# Editing a minibinder against a bacterial TerD domain protein

The binder covers a patch of neighbouring strands and adjoining loops on a bacterial TerD domain-containing protein. Methionine, valine, alanine and leucine lie along these strands, with charged and polar residues around them. All structures and outcomes here are computed predictions, not experimental measurements.

Target sequence: MELKQKGSEANVGGFKQLMVAMRWTTAADFDLAAAYETKEGKQGLVYFGEKGDLNAFPFMQLSGDEGVGDKGGKNEEVMRITKLDDMKYVWLMCWDYGRVKDGSAARFKDSDVTLSLLDDTGTSHDVTLDTGDMGNVAVIATIDNTSPIGARLINTSKAGTLKGLKKLQDLIDIINE

Starting binder: DQRRLMRAFFEILREYGDRFTNDDVAEIFILYLRLEDEGPDPDEAIAKLYEGAREILRKRAAR

A model of the two together, with the target as the first chain:
């Protein structure tokens, strides 16, 4: 299912494995990350500096550059998720770390950022980052696991500008804007 | 046909997953996405996906 517009939703969940790929079209050097909040209120981040684990909490793991290799473009990042049971929210994010460090911004729309999601139940989704705003951090999609009926995938498409990645709350503030 | 390539991807993980690193799985997933984007003959796409997986296994077995 294609989620091209901000606010678009699809059902997700019931999987043992979810594959997530971020892809883009420009020379920008984006990182894929996932922020999360558990049902017990614990917040955390899976990113290059703390890549996670598939067999223990948080049951999400970012792949390194070596696994993607030189054979393709430099414009692909992959994360795997094996369990959502502990999570209230997972926010799939990207940022340009160089711009975050100096506080500069660019227009994400120019990079054609997308997520491709595939789970082991045979369900696939494509999410397009749908914002015309300047920024150096974006929330692309939210996995909302608050409903007893099941998890939802939401095209969130929120952009913000940070100077430094000093604390997780700065990312949470962008999510909540 | 899209379902056939998708099933092949997860069959590769089931059959060979213990021998792949997380980065190997990511490489195979990117190959899957490229094959899906091309829209090729499903039999050809599945064969290419398995060959990609076998090539990774050969690299891991090098001594």

The binder has 63 residues and meets the target with the first two of its three helices. Each round edits the template, meaning the best design so far, and compares the result with it. Edited positions always belong to the binder.

## Round 1: F9R and D37Q

F9, in helix 1, rests against the target's M19, while D37, in helix 2, forms a salt bridge with the target's R23.

Predicted binding is far weaker, and the variant has no reliable placement on the target. Arginine brings charge to a nonpolar contact, and neutral glutamine cannot keep the salt bridge. Either could be responsible. The starting design remains the template.

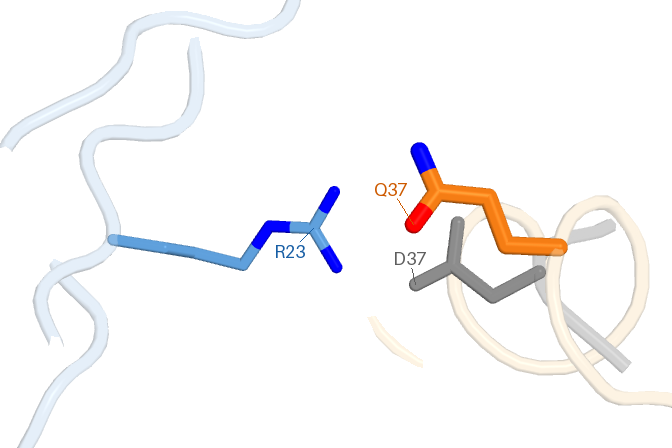
D37Q near the target's R23, with the variant laid onto the earlier pose; in close-ups the old side chain is gray, the new one orange and target residues blue. Only one of the repeated predictions is pictured each time, with dashes for its possible hydrogen bonds; the text counts only contacts that most of the models share.

## Round 2: M6I and V25L

M6, in helix 1, lies against the target's L118 and G122. V25, in helix 2, sits on the target's M19 and R80.

The pair is expected to hurt and is dropped. The binder shifts: I6 only grazes the target's M19 and V78, L25 grazes L118 and G122, and the binder's N22 loses its hydrogen bond to the target's R80. Both replacements are hydrophobic, so the trouble probably lies in shape.

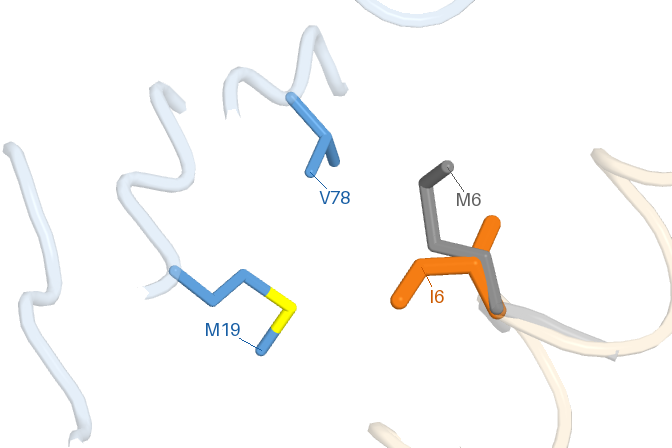
M6I with the target's M19 and V78, the old binder laid onto the new pose.

## Round 3: E27D and F29S

Both positions are in helix 2. E27 has no lasting contact, whereas F29 spreads across the target's M19, V20, A21, V78 and L118.

These edits are expected to hurt badly, and no dependable pose emerges. Replacing a broad aromatic ring with small, polar serine likely uncovers the nonpolar centre of the site, although E27D may contribute. Neither is kept.

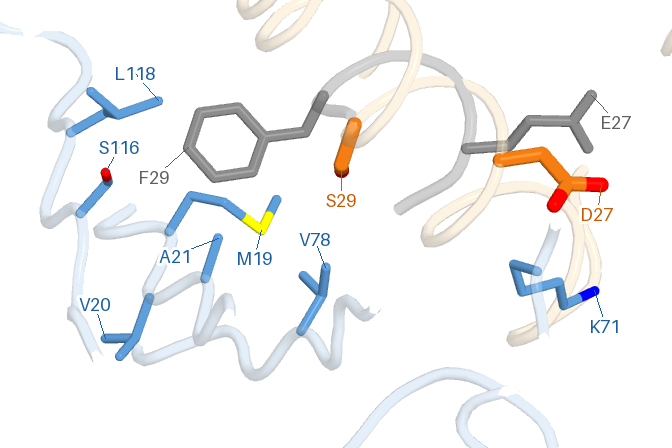
F29S and E27D, with target residues including M19, A21, V78 and L118.

## Round 4: I30P

I30, in the middle of helix 2, leans on the target's E76 and V78.

With proline here, predicted binding falls sharply and the binder's position becomes uncertain. Proline lacks the backbone NH that a helix needs for hydrogen bonding, so it probably distorts the main contact helix as well as removing isoleucine's packing. I30 stays.

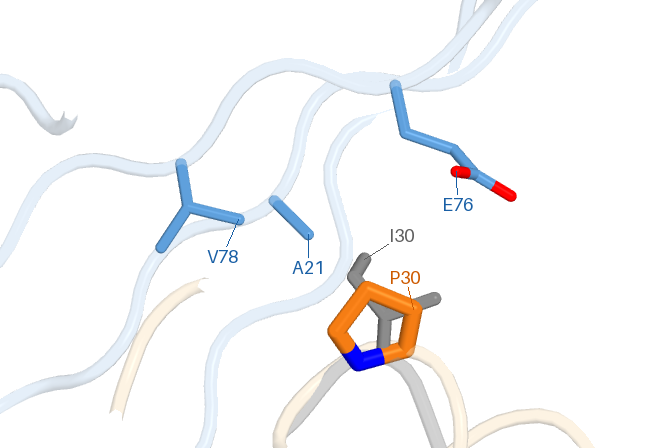
I30P beside the target's A21, E76 and V78, with the variant laid onto the earlier pose.

## Round 5: A26E

The methyl group of A26, in helix 2, touches the target's V78.

Predicted binding is weaker, so the template keeps alanine. E26 still meets V78 and hydrogen-bonds to the target's S63, but the binder's N22 no longer rests on the target's Q61. A long, charged side chain may cost more in this close space than its hydrogen bond returns.

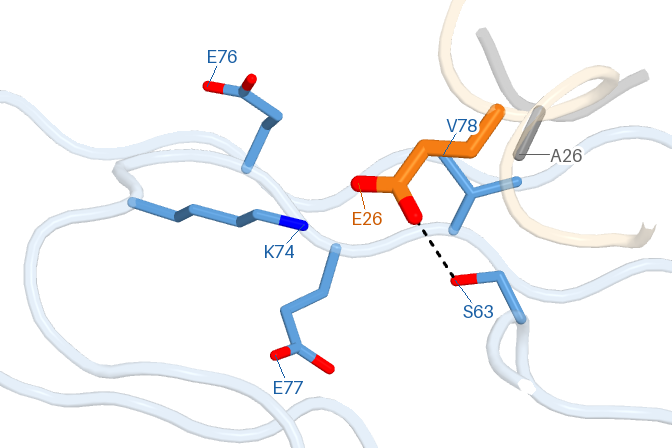
A26E among target residues including S63, E76 and V78.

## Round 6: R7L and P42A

Neither R7, in helix 1, nor P42, in helix 3, makes a consistent contact with the target.

Together the edits are expected to help, and both enter the template. L7 and A42 also lack consistent contacts, so the interface does not explain the gain. Leucine and alanine suit helices and might steady the fold, but their effects cannot be separated.

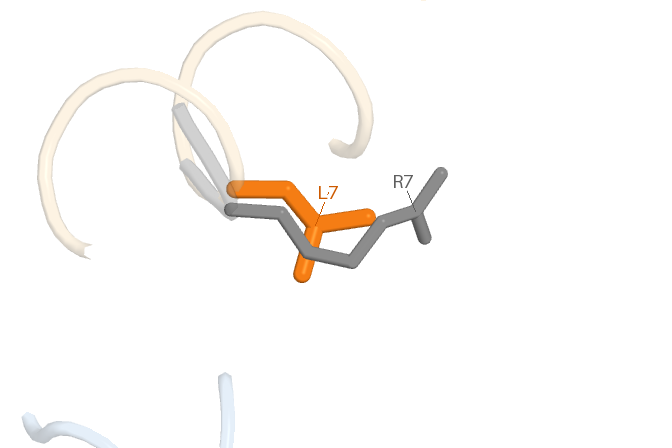
R7L, with no target residue close enough to be drawn.

## Round 7: F10H and A26E

F10, in helix 1, lies over the target's L118, D119 and D120, where a strand runs into a loop. A26 touches the target's V78.

Predicted binding is much weaker, with no trustworthy pose, and the pair is discarded. A26E alone did less harm on the earlier template, which suggests that the smaller, more polar histidine ring adds to the loss.

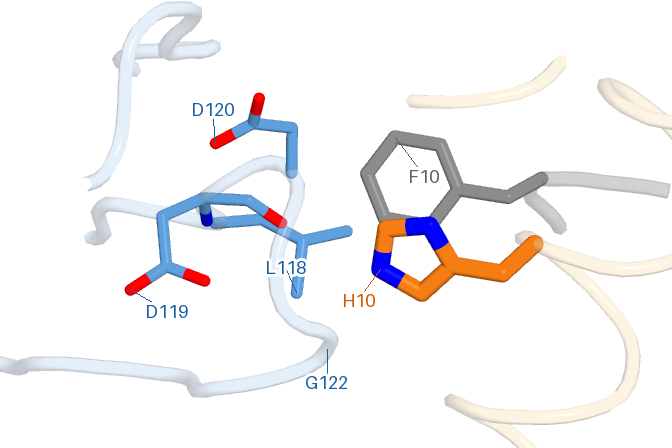
F10H with the target's L118, D119, D120 and G122.

## Round 8: F10Y and D24T

F10 again starts on the target's L118, D119 and D120. D24, in helix 2, makes no regular contact.

This combination is expected to hurt, leaving the template unchanged. Y10 keeps those contacts, reaches the target's Q17, and hydrogen-bonds to the backbone of Q17 and L118. T24 stays out of contact. The added bonds may not repay stripping water from the hydroxyl, or threonine may suit the helix less well.

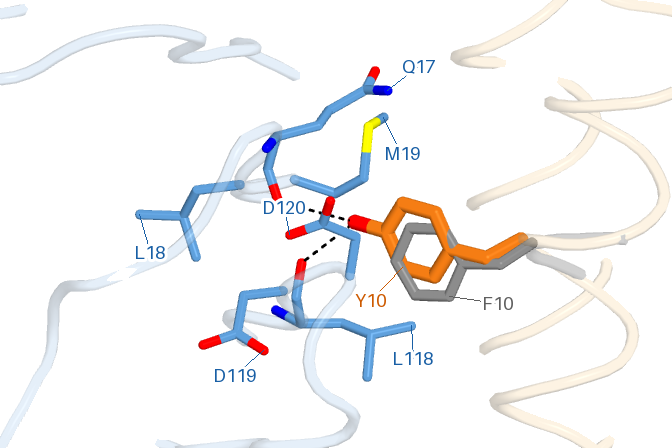
F10Y with target residues including Q17, L118, D119 and D120.

## Round 9: D24E and V25M

Of these neighbours in helix 2, D24 does not engage the target, while V25 nestles against its M19 and R80.

A large loss in binding is predicted, and neither edit is retained. E24 makes no lasting contact, and M25, despite its length, only brushes M19 and R80. As with leucine in round 2, a larger residue seems to fit less snugly than valine, though neither was tried alone.

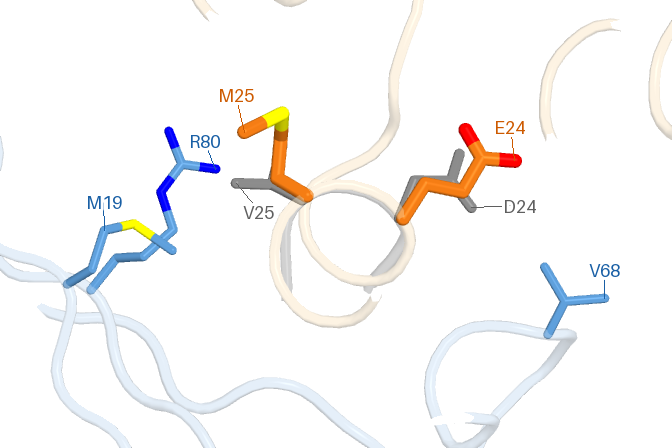
V25M and D24E, with the target's M19, V68 and R80.

## Round 10: M6N

M6 rests on the target's L118 and on G122, in the loop just beyond it.

Predicted binding is stronger, and N6 joins the template. Asparagine keeps those contacts while hydrogen-bonding to the target's S124 and the backbone of G122. Its short amide appears to match polar groups that methionine and isoleucine cannot satisfy.

Elsewhere, the binder's R3 bonds to the backbone of the target's T121, and the binder's L7 settles against G122. The binder's N22 gains a hydrogen bond to the target's Q61 and loses the one to R80.

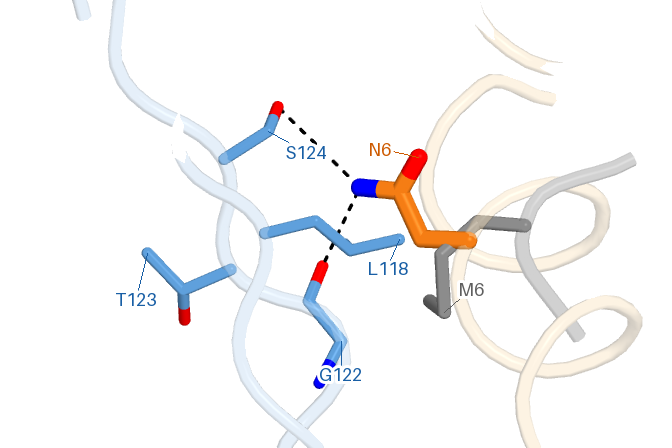
M6N with the target's L118, G122, T123 and S124.

## Round 11: K59R

K59 lies late in helix 3 and has no persistent contact with the target.

Predicted binding is essentially unchanged. R59 makes no such contact either, and exchanging one positive side chain for another here probably matters little. The template keeps lysine.

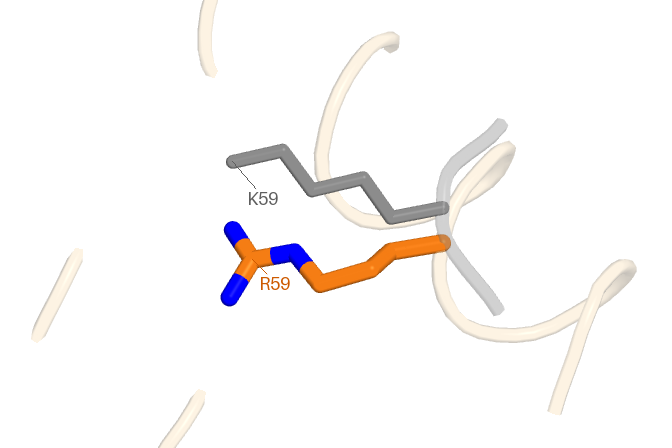
K59R, with no target residue near enough to be shown.

## Round 12: V25Y and L33E

In helix 2, V25 contacts the target's M19 and R80, and L33 lies against the target's R23 and S116.

The edits are expected to hurt severely, and the binder finds no convincing pose. Tyrosine may be too bulky for valine's place. Glutamate could in principle pair with R23, but it gives up leucine's nonpolar surface. Blame cannot be divided, and both are dropped.

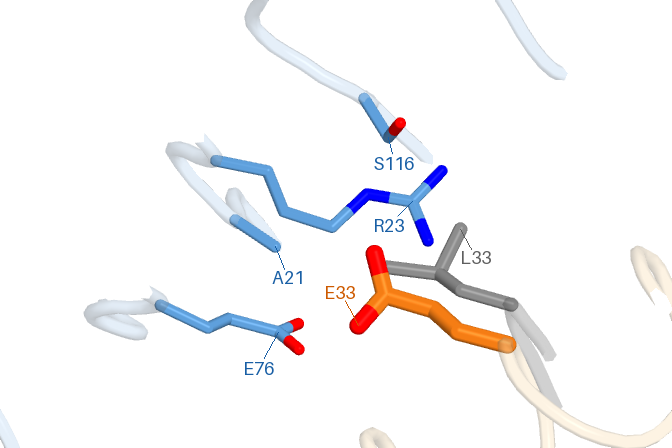
L33E with the target's A21, R23, E76 and S116.

## Round 13: L7E and L33K

L7 now touches the target's G122, while L33 sits against the target's R23 and S116.

Binding is predicted to be far weaker, so both leucines stay. K33 keeps the old contacts, hydrogen-bonds to S116 and forms a salt bridge with the target's D126, but places positive charge beside R23. E7 loses its hold on G122, and the binder's R3, F9 and N22 lose contacts with the target's T121, L118 and Q61, respectively. Repulsion and a loosened helix 1 may both contribute.

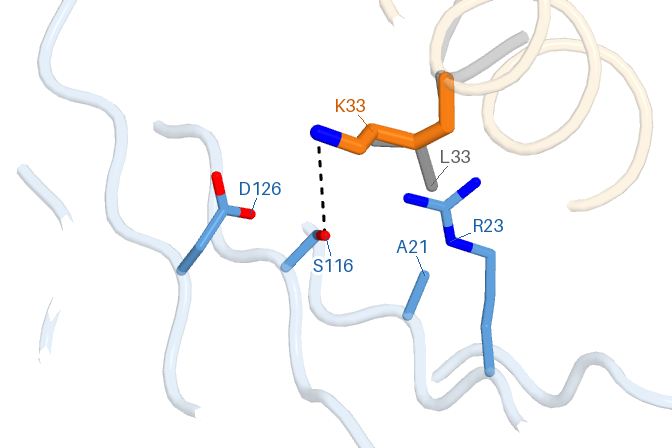
L33K with the target's A21, R23, S116 and D126.

## Round 14: L13V

L13, in helix 1, only skims the target's Q17 and R80.

The edit is expected neither to help nor to hurt, and is not adopted. V13 skims the same residues, and the binder's N22 regains its hydrogen bond to R80. So light a contact apparently tolerates a smaller nonpolar residue.

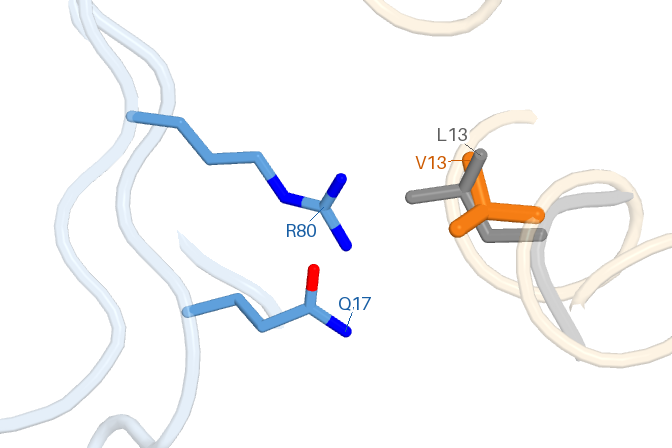
L13V near the target's Q17 and R80.

## Round 15: L13K and Y32F

L13 lightly touches the target's Q17 and R80. Y32, in helix 2, rests on the target's L118.

Here predicted binding drops steeply, and the template stands. F32 keeps the L118 contact. K13 hydrogen-bonds to Q17 but brings its positive charge close to R80. Since valine was tolerated at 13, repulsion is a plausible cause, though losing the tyrosine hydroxyl may also matter.

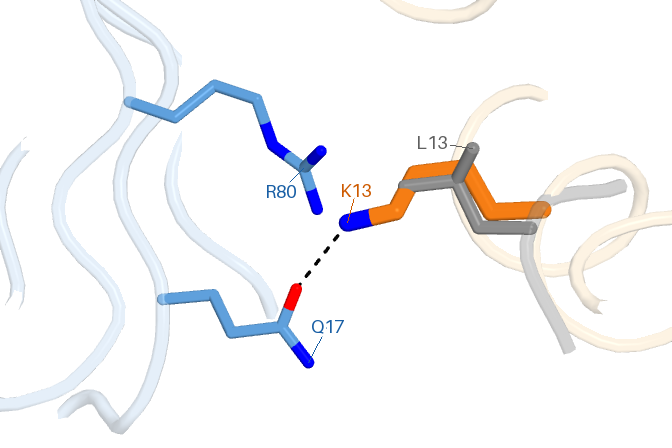
L13K near the target's Q17 and R80.

## Round 16: A26M and Y32K

A26 meets the target's V78, and Y32 covers its L118.

The result is weaker predicted binding, and the edits are set aside. K32 still touches L118, while M26 spreads over the target's L62, S63, V78, M79 and R80. However, the binder's F29 loses contact with V78. Like glutamate before it, methionine may be too large for this spot, although replacing the ring at 32 could also account for the loss.

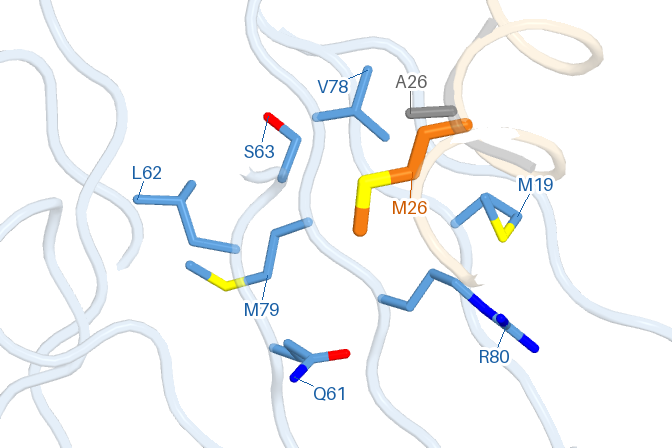
A26M with target residues including L62, S63, V78 and R80.

## Round 17: E36M

E36, in helix 2, makes only glancing contact with the target's S124.

Predicted binding stays about level, and E36 is retained. M36 finds no regular partner, suggesting that this position contributes little. The binder's N22 again bonds to the target's R80, but that bond has appeared in both neutral and weaker variants, making it a poor guide.

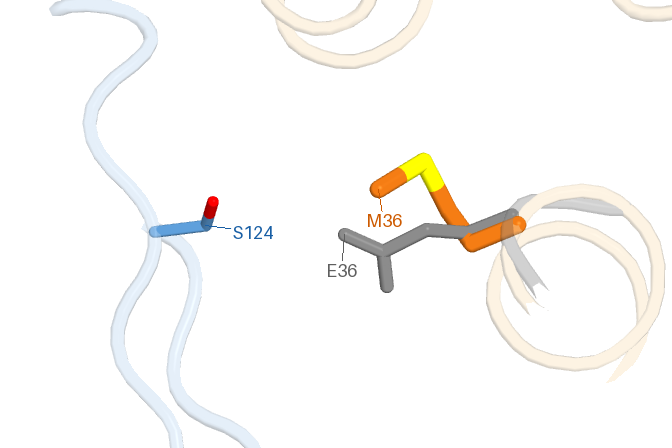
E36M near the target's S124.

## The final design

The best design is the template from round 10, carrying M6N, R7L and P42A. Its predicted binding is far stronger than that of the starting design, and its interface is modelled with confidence.

Final binder: DQRRLNLAFFEILREYGDRFTNDDVAEIFILYLRLEDEGPDADEAIAKLYEGAREILRKRAAR

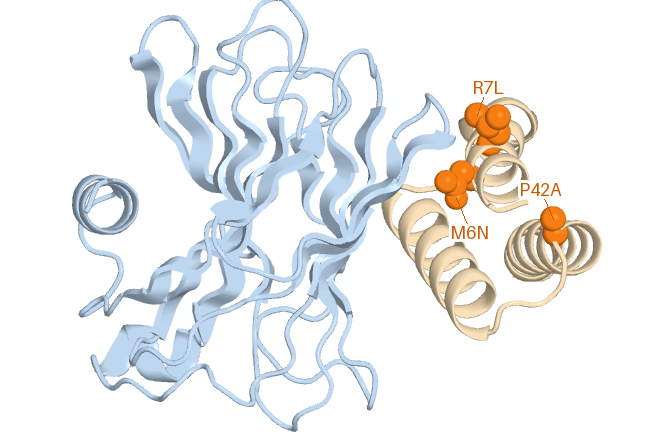
The final complex, with the target pale blue, the binder pale orange and side chains that differ from the start as orange spheres.

## What this target wants from a binder

The predictions favor a nonpolar centre carried by two intact helices. The binder's F29 spans the target's M19, V20, A21, V78 and L118, supported by the aromatic F9, F10 and Y32. Compact V25 and small A26 fit the close spaces over the target's M19, R80 and V78, while I30 and L33 extend the hydrophobic face. Many of these positions were changed only in paired edits, so their individual importance is inferred.

Around that centre, the predictions favor well-matched polar groups. The clearest case is asparagine at binder position 6, bonding to the target's G122 backbone and S124. The final model also links the binder's R3 to the target's T121 backbone, N22 to Q61, D23 to the G64 backbone, and D37 to R23. L7 and A42 are favored as a pair.

The predictions argue against proline within helix 2, larger residues at 25 and 26, charged or small polar replacements in the nonpolar centre, and lysine beside the target's R23 or R80. An added hydrogen bond or salt bridge is not enough by itself: the predictions favor one that leaves the surrounding packing intact and brings no like charges together.